Designing a minibinder against a bacterial DUF3291 domain-containing protein

The target is a bacterial DUF3291 domain-containing protein: MPLVSITRLRLRSWGYLPAFIAAAVWSVLQARRARGNLAVGVSREAGNVFWTRSIWTDESAMRSFRDSGAHRAAMPKLLDWCDEASVVHWTQESAQPPTWKEAHLRMQRDGRPSRVKHPSEAHRRFECQKQGCKSPHPAAAQRPSPSRGG

The starting minibinder is: MTLEEILKEVEEYAKKGSKMAQKFYDKIKAAIDAGDLAAAEDAALIWQILGKDGYEAYQDLKKELQ

Computed backbone of the complex, before any changes:
Amino acid sequence: MPLVSITRLRLRSWGYLPAFIAAAVWSVLQARRARGNLAVGVSREAGNVFWTRSIWTDESAMRSFRDSGAHRAAMPKLLDWCDEASVVHWTQESAQPPTWKEAHLRMQRDGRPSRVKHPSEAHRRFECQKQGCKSPHPAAAQRPSPSRGG
Amino acid sequence: MTLEEILKEVEEYAKKGSKMAQKFYDKIKAAIDAGDLAAAEDAALIWQILGKDGYEAYQDLKKELQ
Repeated sequence: MPLVSITRLRLRSWGYLPAFIAAAVWSVLQARRARGNLAVGVSREAGNVFWTRSIWTDESAMRSFRDSGAHRAAMPKLLDWCDEASVVHWTQESAQPPTWKEAHLRMQRDGRPSRVKHPSEAHRRFECQKQGCKSPHPAAAQRPSPSRGG
Repeated sequence: MTLEEILKEVEEYAKKGSKMAQKFYDKIKAAIDAGDLAAAEDAALIWQILGKDGYEAYQDLKKELQ
């Protein structure tokens, strides 16, 4: 069954745009040519946010692309350039790309954070929601913490 | 979006005065006319990544300065 892969990336600064755009172009062009790719699309929104939508014949094809070539080479840089990164995948019977509205809803409902080197506060909260992380700060002694009872 | 839908979008931005959109329109059209659909689709993807946003960012800046 076709696999849909949606990614959302937000750059932490305008200064990374030229480098990010170059990496994005190479990655998407290679994705279009990758074995098992059925479709690729990009959508940008305000605030340095890039959405990528790709459709694959199966999950193995998507993973082979992700783990090689331009995408593999770009990954360490993307984790440094971005303060938000998330992914969602699903299978569907149709190779028809989902609408961007569907992609956004699926990301909101089922998305998982990717680790980034300089996460925004919102991204840290997202990571905590999905992974149950802790945030033990000395400031917790200045304000009552529910987890301490006191 | 289909290649034809993207070409319409690029044409609309070119009519609005985007010189980058005009260059992408010419590139995509020439590739289609030559039967090189891979080149047309590549150019359409690059347009989605960078061509449209330059025009939109400029228009937003103009509104803020007025």

All structures here are computed, and the effects on binding are estimates drawn from them, with no experimental test.

Put simply, M1W with L45W is predicted to make this binder stick to the target less tightly. The variant puts bulky tryptophans at the binder's N-terminus and in its third helix. Neither it nor the starting design has a reliable position on the target, so contacts cannot explain the loss.

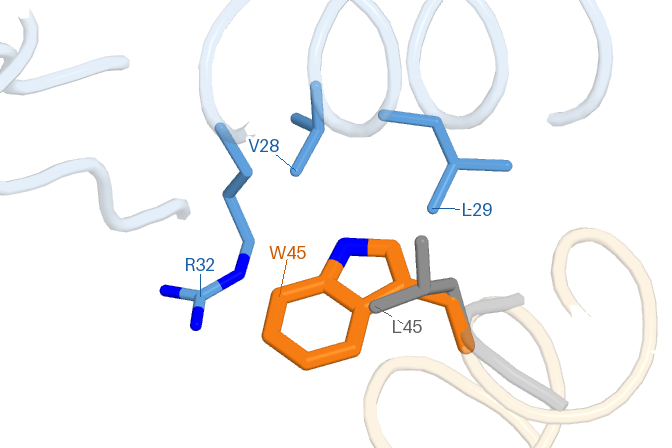
L45W near target V28, L29 and R32, with the old binder laid onto the new pose (old side chain gray, new one orange, target residues blue). Each close-up shows one of several predicted models, with close polar atoms joined by dashes; the text counts only contacts that most of the models share.

Let's talk about L45M. It is expected to hurt binding relative to the start. Methionine keeps the position hydrophobic while trading leucine's branched shape for a flexible chain, and the binder's placement remains uncertain.

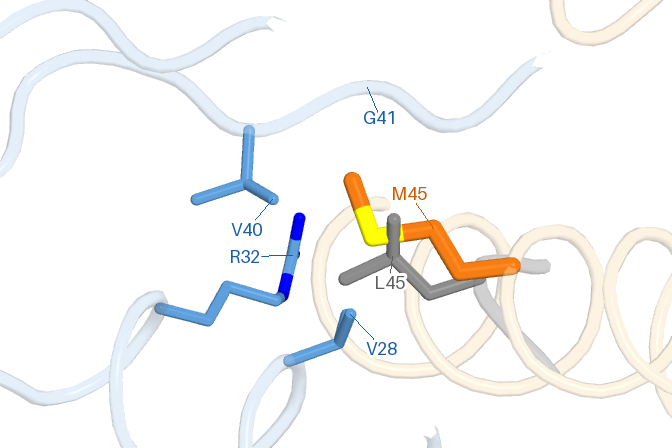
L45M with target V28, R32, V40 and G41.

For predicted binding to the target, Q48Y is detrimental. A polar amide on the binder's third helix becomes a large aromatic ring, but no trustworthy complex emerges to show what it touches.

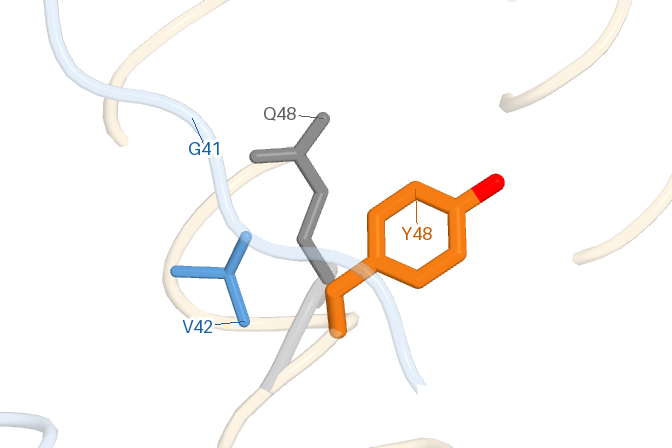
Q48Y beside target G41 and V42.

In the variant with L45I and I46V, modeled binding is diminished. These are conservative changes to neighbors on the third helix, one moving a branch point and the other removing a carbon. Again there are no dependable contacts to interpret.

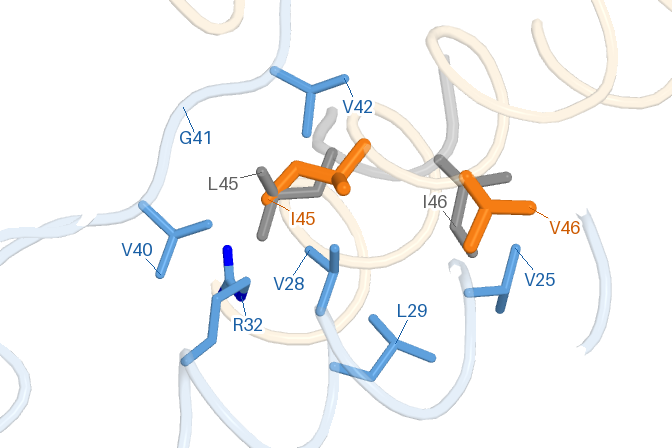
L45I and I46V with target residues including V25, V28, L29 and V42.

Pairing E41V with L45F makes the binder stick less tightly in the prediction. The third helix loses a negative charge and gains hydrophobic surface, but the extra grease does not settle it onto the target.

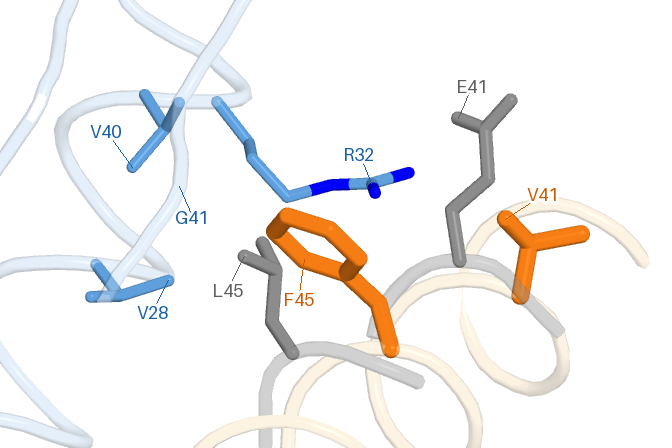
L45F and E41V near target V28, R32, V40 and G41.

Now consider A38E, L45I and Q48E. Together they hurt predicted binding. The variant adds two acidic side chains to the third helix and reshapes a hydrophobic one, with no clear binding mode to account for the result.

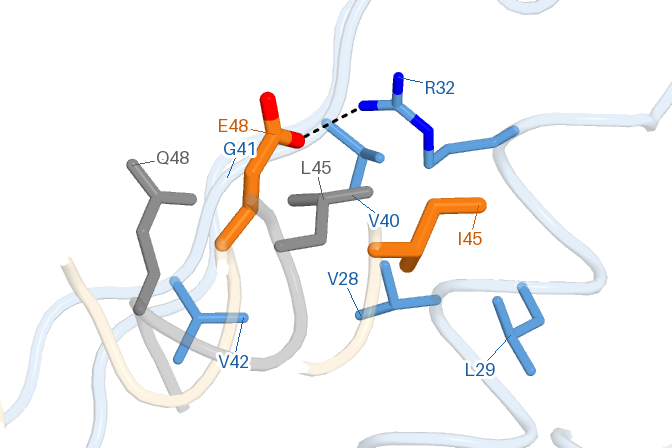
L45I and Q48E with target residues including V28, R32, V40 and V42.

For computed binding, the combination of D42V, I49W and D53E is detrimental. Along the third helix, it removes one acid, lengthens another and puts a large ring between them. The docking is too uncertain to assign blame, and the starting design is still the best design so far.

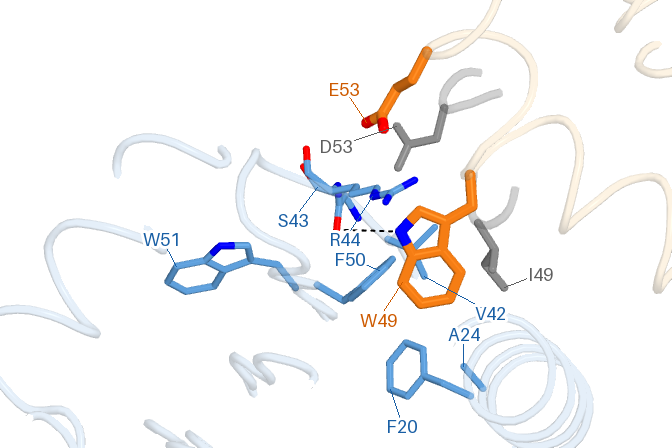
I49W and D53E with target residues including F20, A24, V42, R44 and F50.

With L45I and L61I, predicted binding is enhanced. The binder now takes up a credible position, with its third helix against the target. Binder I45 rests on V28, L29 and R32 of a target helix, while binder I61, farther along, meets target W14.

Isoleucine is as large as leucine but branches closer to the backbone, so the gain may reflect a better fit to these largely nonpolar surfaces. Neither mutation can claim it alone: L45I has also appeared in losing variants, and L61I is not tested separately. Both are carried forward.

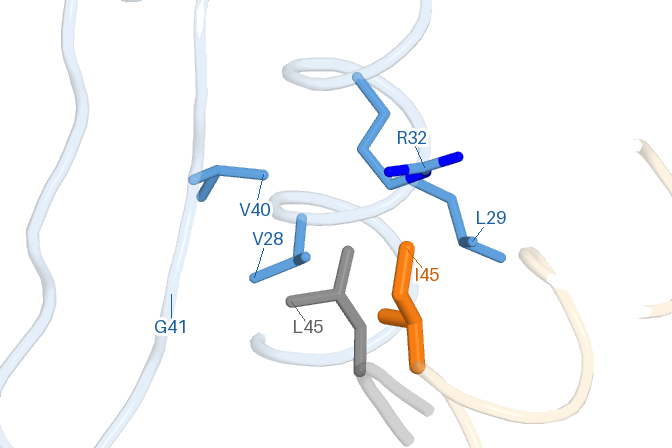
L45I with target V28, L29, R32, V40 and G41.

In short, F24E, D42E and I49L are expected to loosen the binder's hold compared with the best design so far. Beforehand, binder D42 touches target L29 and forms a salt bridge with target R33, and binder I49 nestles among target I21, A24, V25, V28 and V42. Afterward, the complex is no longer well defined. Either conservative swap could spoil a close fit. Binder F24, in the second helix, has no consistent target contact, but a charge there might unsettle the binder's own fold.

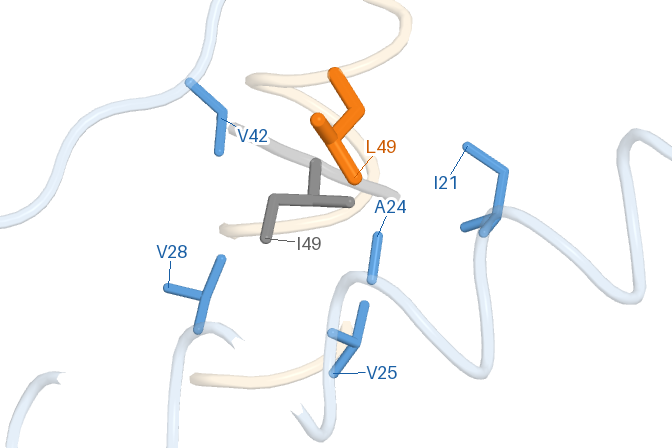
I49L among target I21, A24, V25, V28 and V42.

Let's turn to E56Q and E64D. They hurt modeled binding, and the binder loses its clear placement. In the best design so far, binder E56 only grazes target R44, while binder E64 lies against target W14 and hydrogen bonds to it. The shorter aspartate may not reach that partner, and glutamine gives up any charge attraction to the arginine, but the two effects cannot be separated.

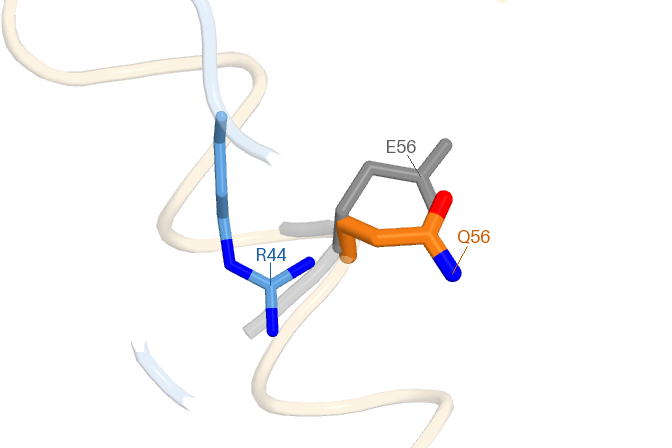
E56Q near target R44, with the variant laid onto the earlier design's pose.

For predicted binding, I49S with A57W is highly detrimental, leaving no convincing complex. Serine is small and polar, probably a poor substitute for binder I49 in its hydrophobic patch. Binder A57 sits against target W14, L17 and R44, where a tryptophan may simply not fit. Neither mutation is kept.

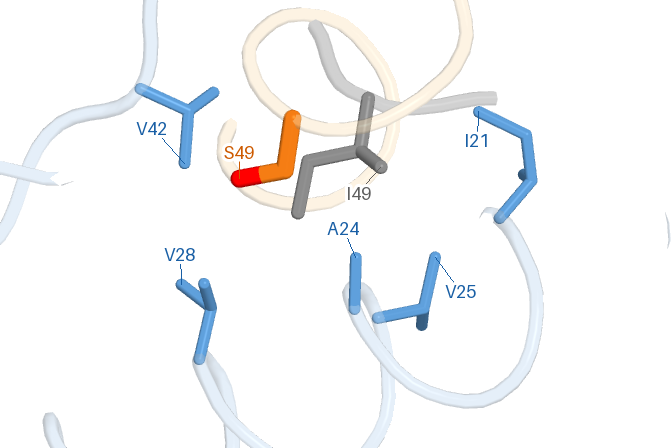
I49S near target I21, A24, V25, V28 and V42, with the variant laid onto the earlier design's pose.

In the variant carrying A38E, I46V and D53F, computed binding is greatly enhanced. Binder D53 touches only target R44, whereas F53 spreads across V42, S43, R44 and F50 on the target's strands. An aromatic ring plausibly suits this surface, covering both nonpolar side chains and the arginine's long stem. Binder E38 gains a backbone hydrogen bond with target R32, where alanine had no lasting contact. Binder V46 keeps its predecessor's contact with target L29 and adds target V25.

The surroundings shift too. Binder I45 leaves target R32 and picks up target V40 and V42, binder Q48 reaches target V42, and binder A57 parts from target L17. The gain belongs to the three mutations as a set, and all join the best design so far.

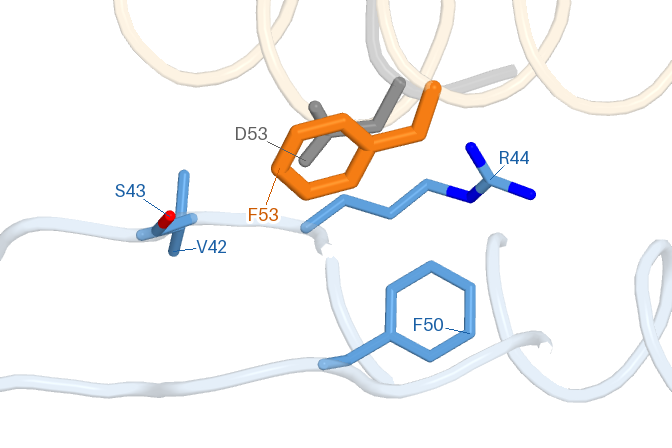
D53F with target V42, S43, R44 and F50.

Put simply, E56M is predicted to make the binder stick far less tightly. By this stage, binder E56 both leans on target R44 and forms a salt bridge with it. Methionine keeps the packing but cannot pair with the charge. Since this is the only mutation, the lost salt bridge is the likely cause, and glutamate stays.

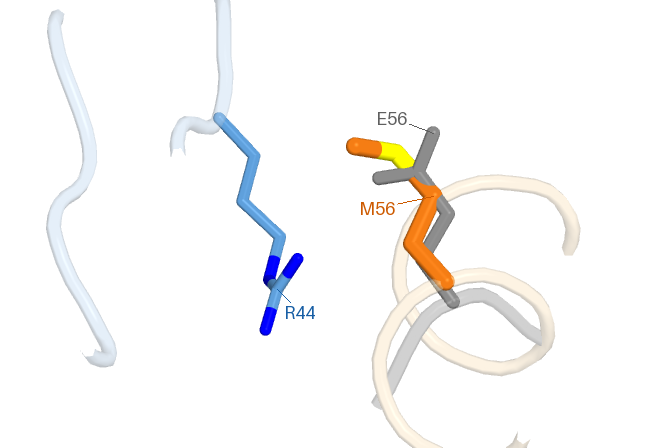
E56M beside target R44.

Let's talk about S18A. It helps predicted binding and is carried forward. The position lies in a binder loop, and neither serine nor alanine makes a persistent contact with the target, so the contacts do not explain the gain. An indirect effect on the binder's shape is possible.

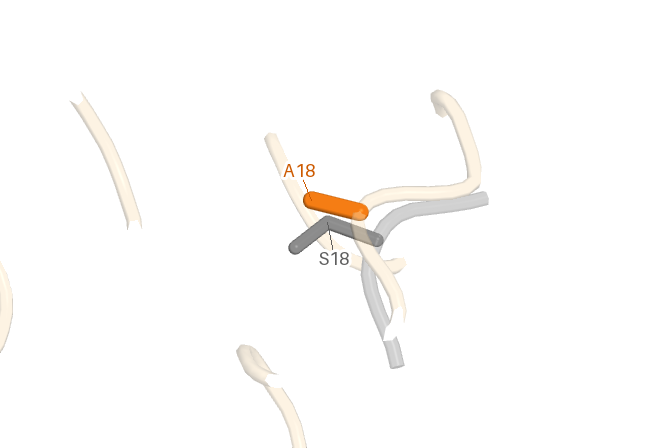
S18A in the binder, with no target residue close enough to draw.

For modeled binding, the set of Q48V, I49K and I61L is severely detrimental, and the binder can no longer be placed reliably. All three original residues touch the target: binder Q48 at target V42, binder I61 at target W14, and binder I49 in the hydrophobic patch. Burying lysine's charge in that patch is a plausible cost, though the other mutations may contribute.

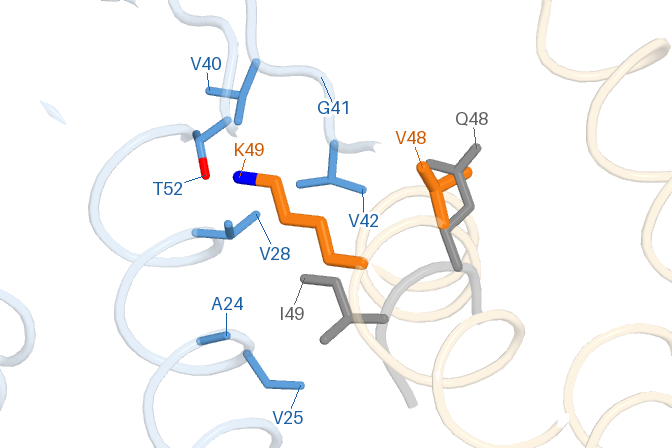
I49K and Q48V near target residues including A24, V25, V28 and V42, with the variant laid onto the earlier design's pose.

With I49L, F53E and E56Q, expected binding is sharply diminished, and again no dependable complex forms. The variant reshapes the side chain in the hydrophobic patch, swaps the ring covering the target's strands for an acid, and neutralizes a salt bridge partner of target R44. Any of these could matter, and none is kept.

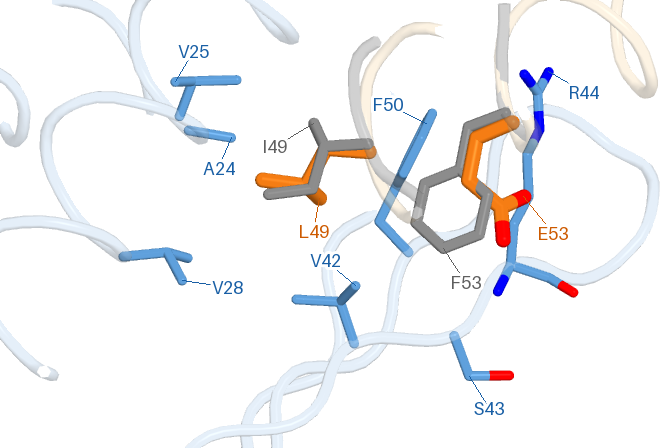
I49L and F53E with target residues including V25, V28, V42, R44 and F50.

The best design overall carries S18A, A38E, L45I, I46V, D53F and L61I. It has a confidently modeled interface and is predicted to bind far better than the start.

Its sequence is: MTLEEILKEVEEYAKKGAKMAQKFYDKIKAAIDAGDLEAAEDAAIVWQILGKFGYEAYQDIKKELQ

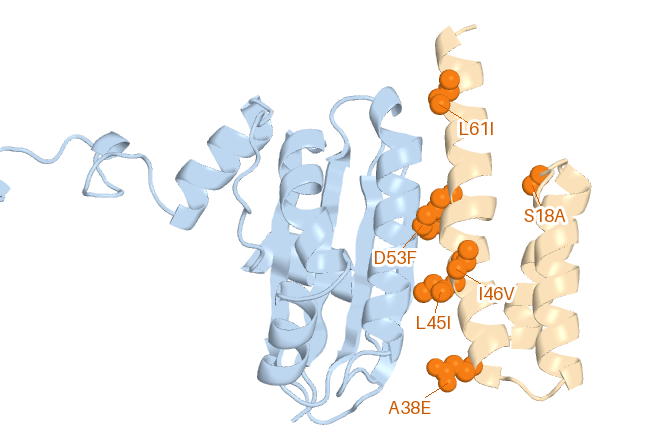
The whole final complex, with the target pale blue, the binder pale orange and the side chains that differ from the start as orange spheres.

The predictions favor a binder that lays one helix across this target, with a hydrophobic middle and acidic flanks. In the middle, binder I45, V46, I49 and L50 supply branched nonpolar side chains for the surface formed by target I21, A24, V25, V28, L29, V40 and V42, with binder Q48 also touching target V42. The best design has an aromatic ring at binder position 53 for the strands around target F50, a small alanine at 57 against target L17, and isoleucine at 61 against target W14.

The flanks answer the target's arginines. At one end, binder E41 and D42 form salt bridges with target R32, D42 also pairs with target R33, and binder E38 adds a backbone hydrogen bond to R32. At the other, binder E56 and D60 pair with target R44.

The clearest thing to avoid is losing the negative charge at binder position 56. The predictions also argue against polar or charged residues at 49, an acid at 53 and a bulky ring at 57, although those lessons come from variants with several mutations and are less certain.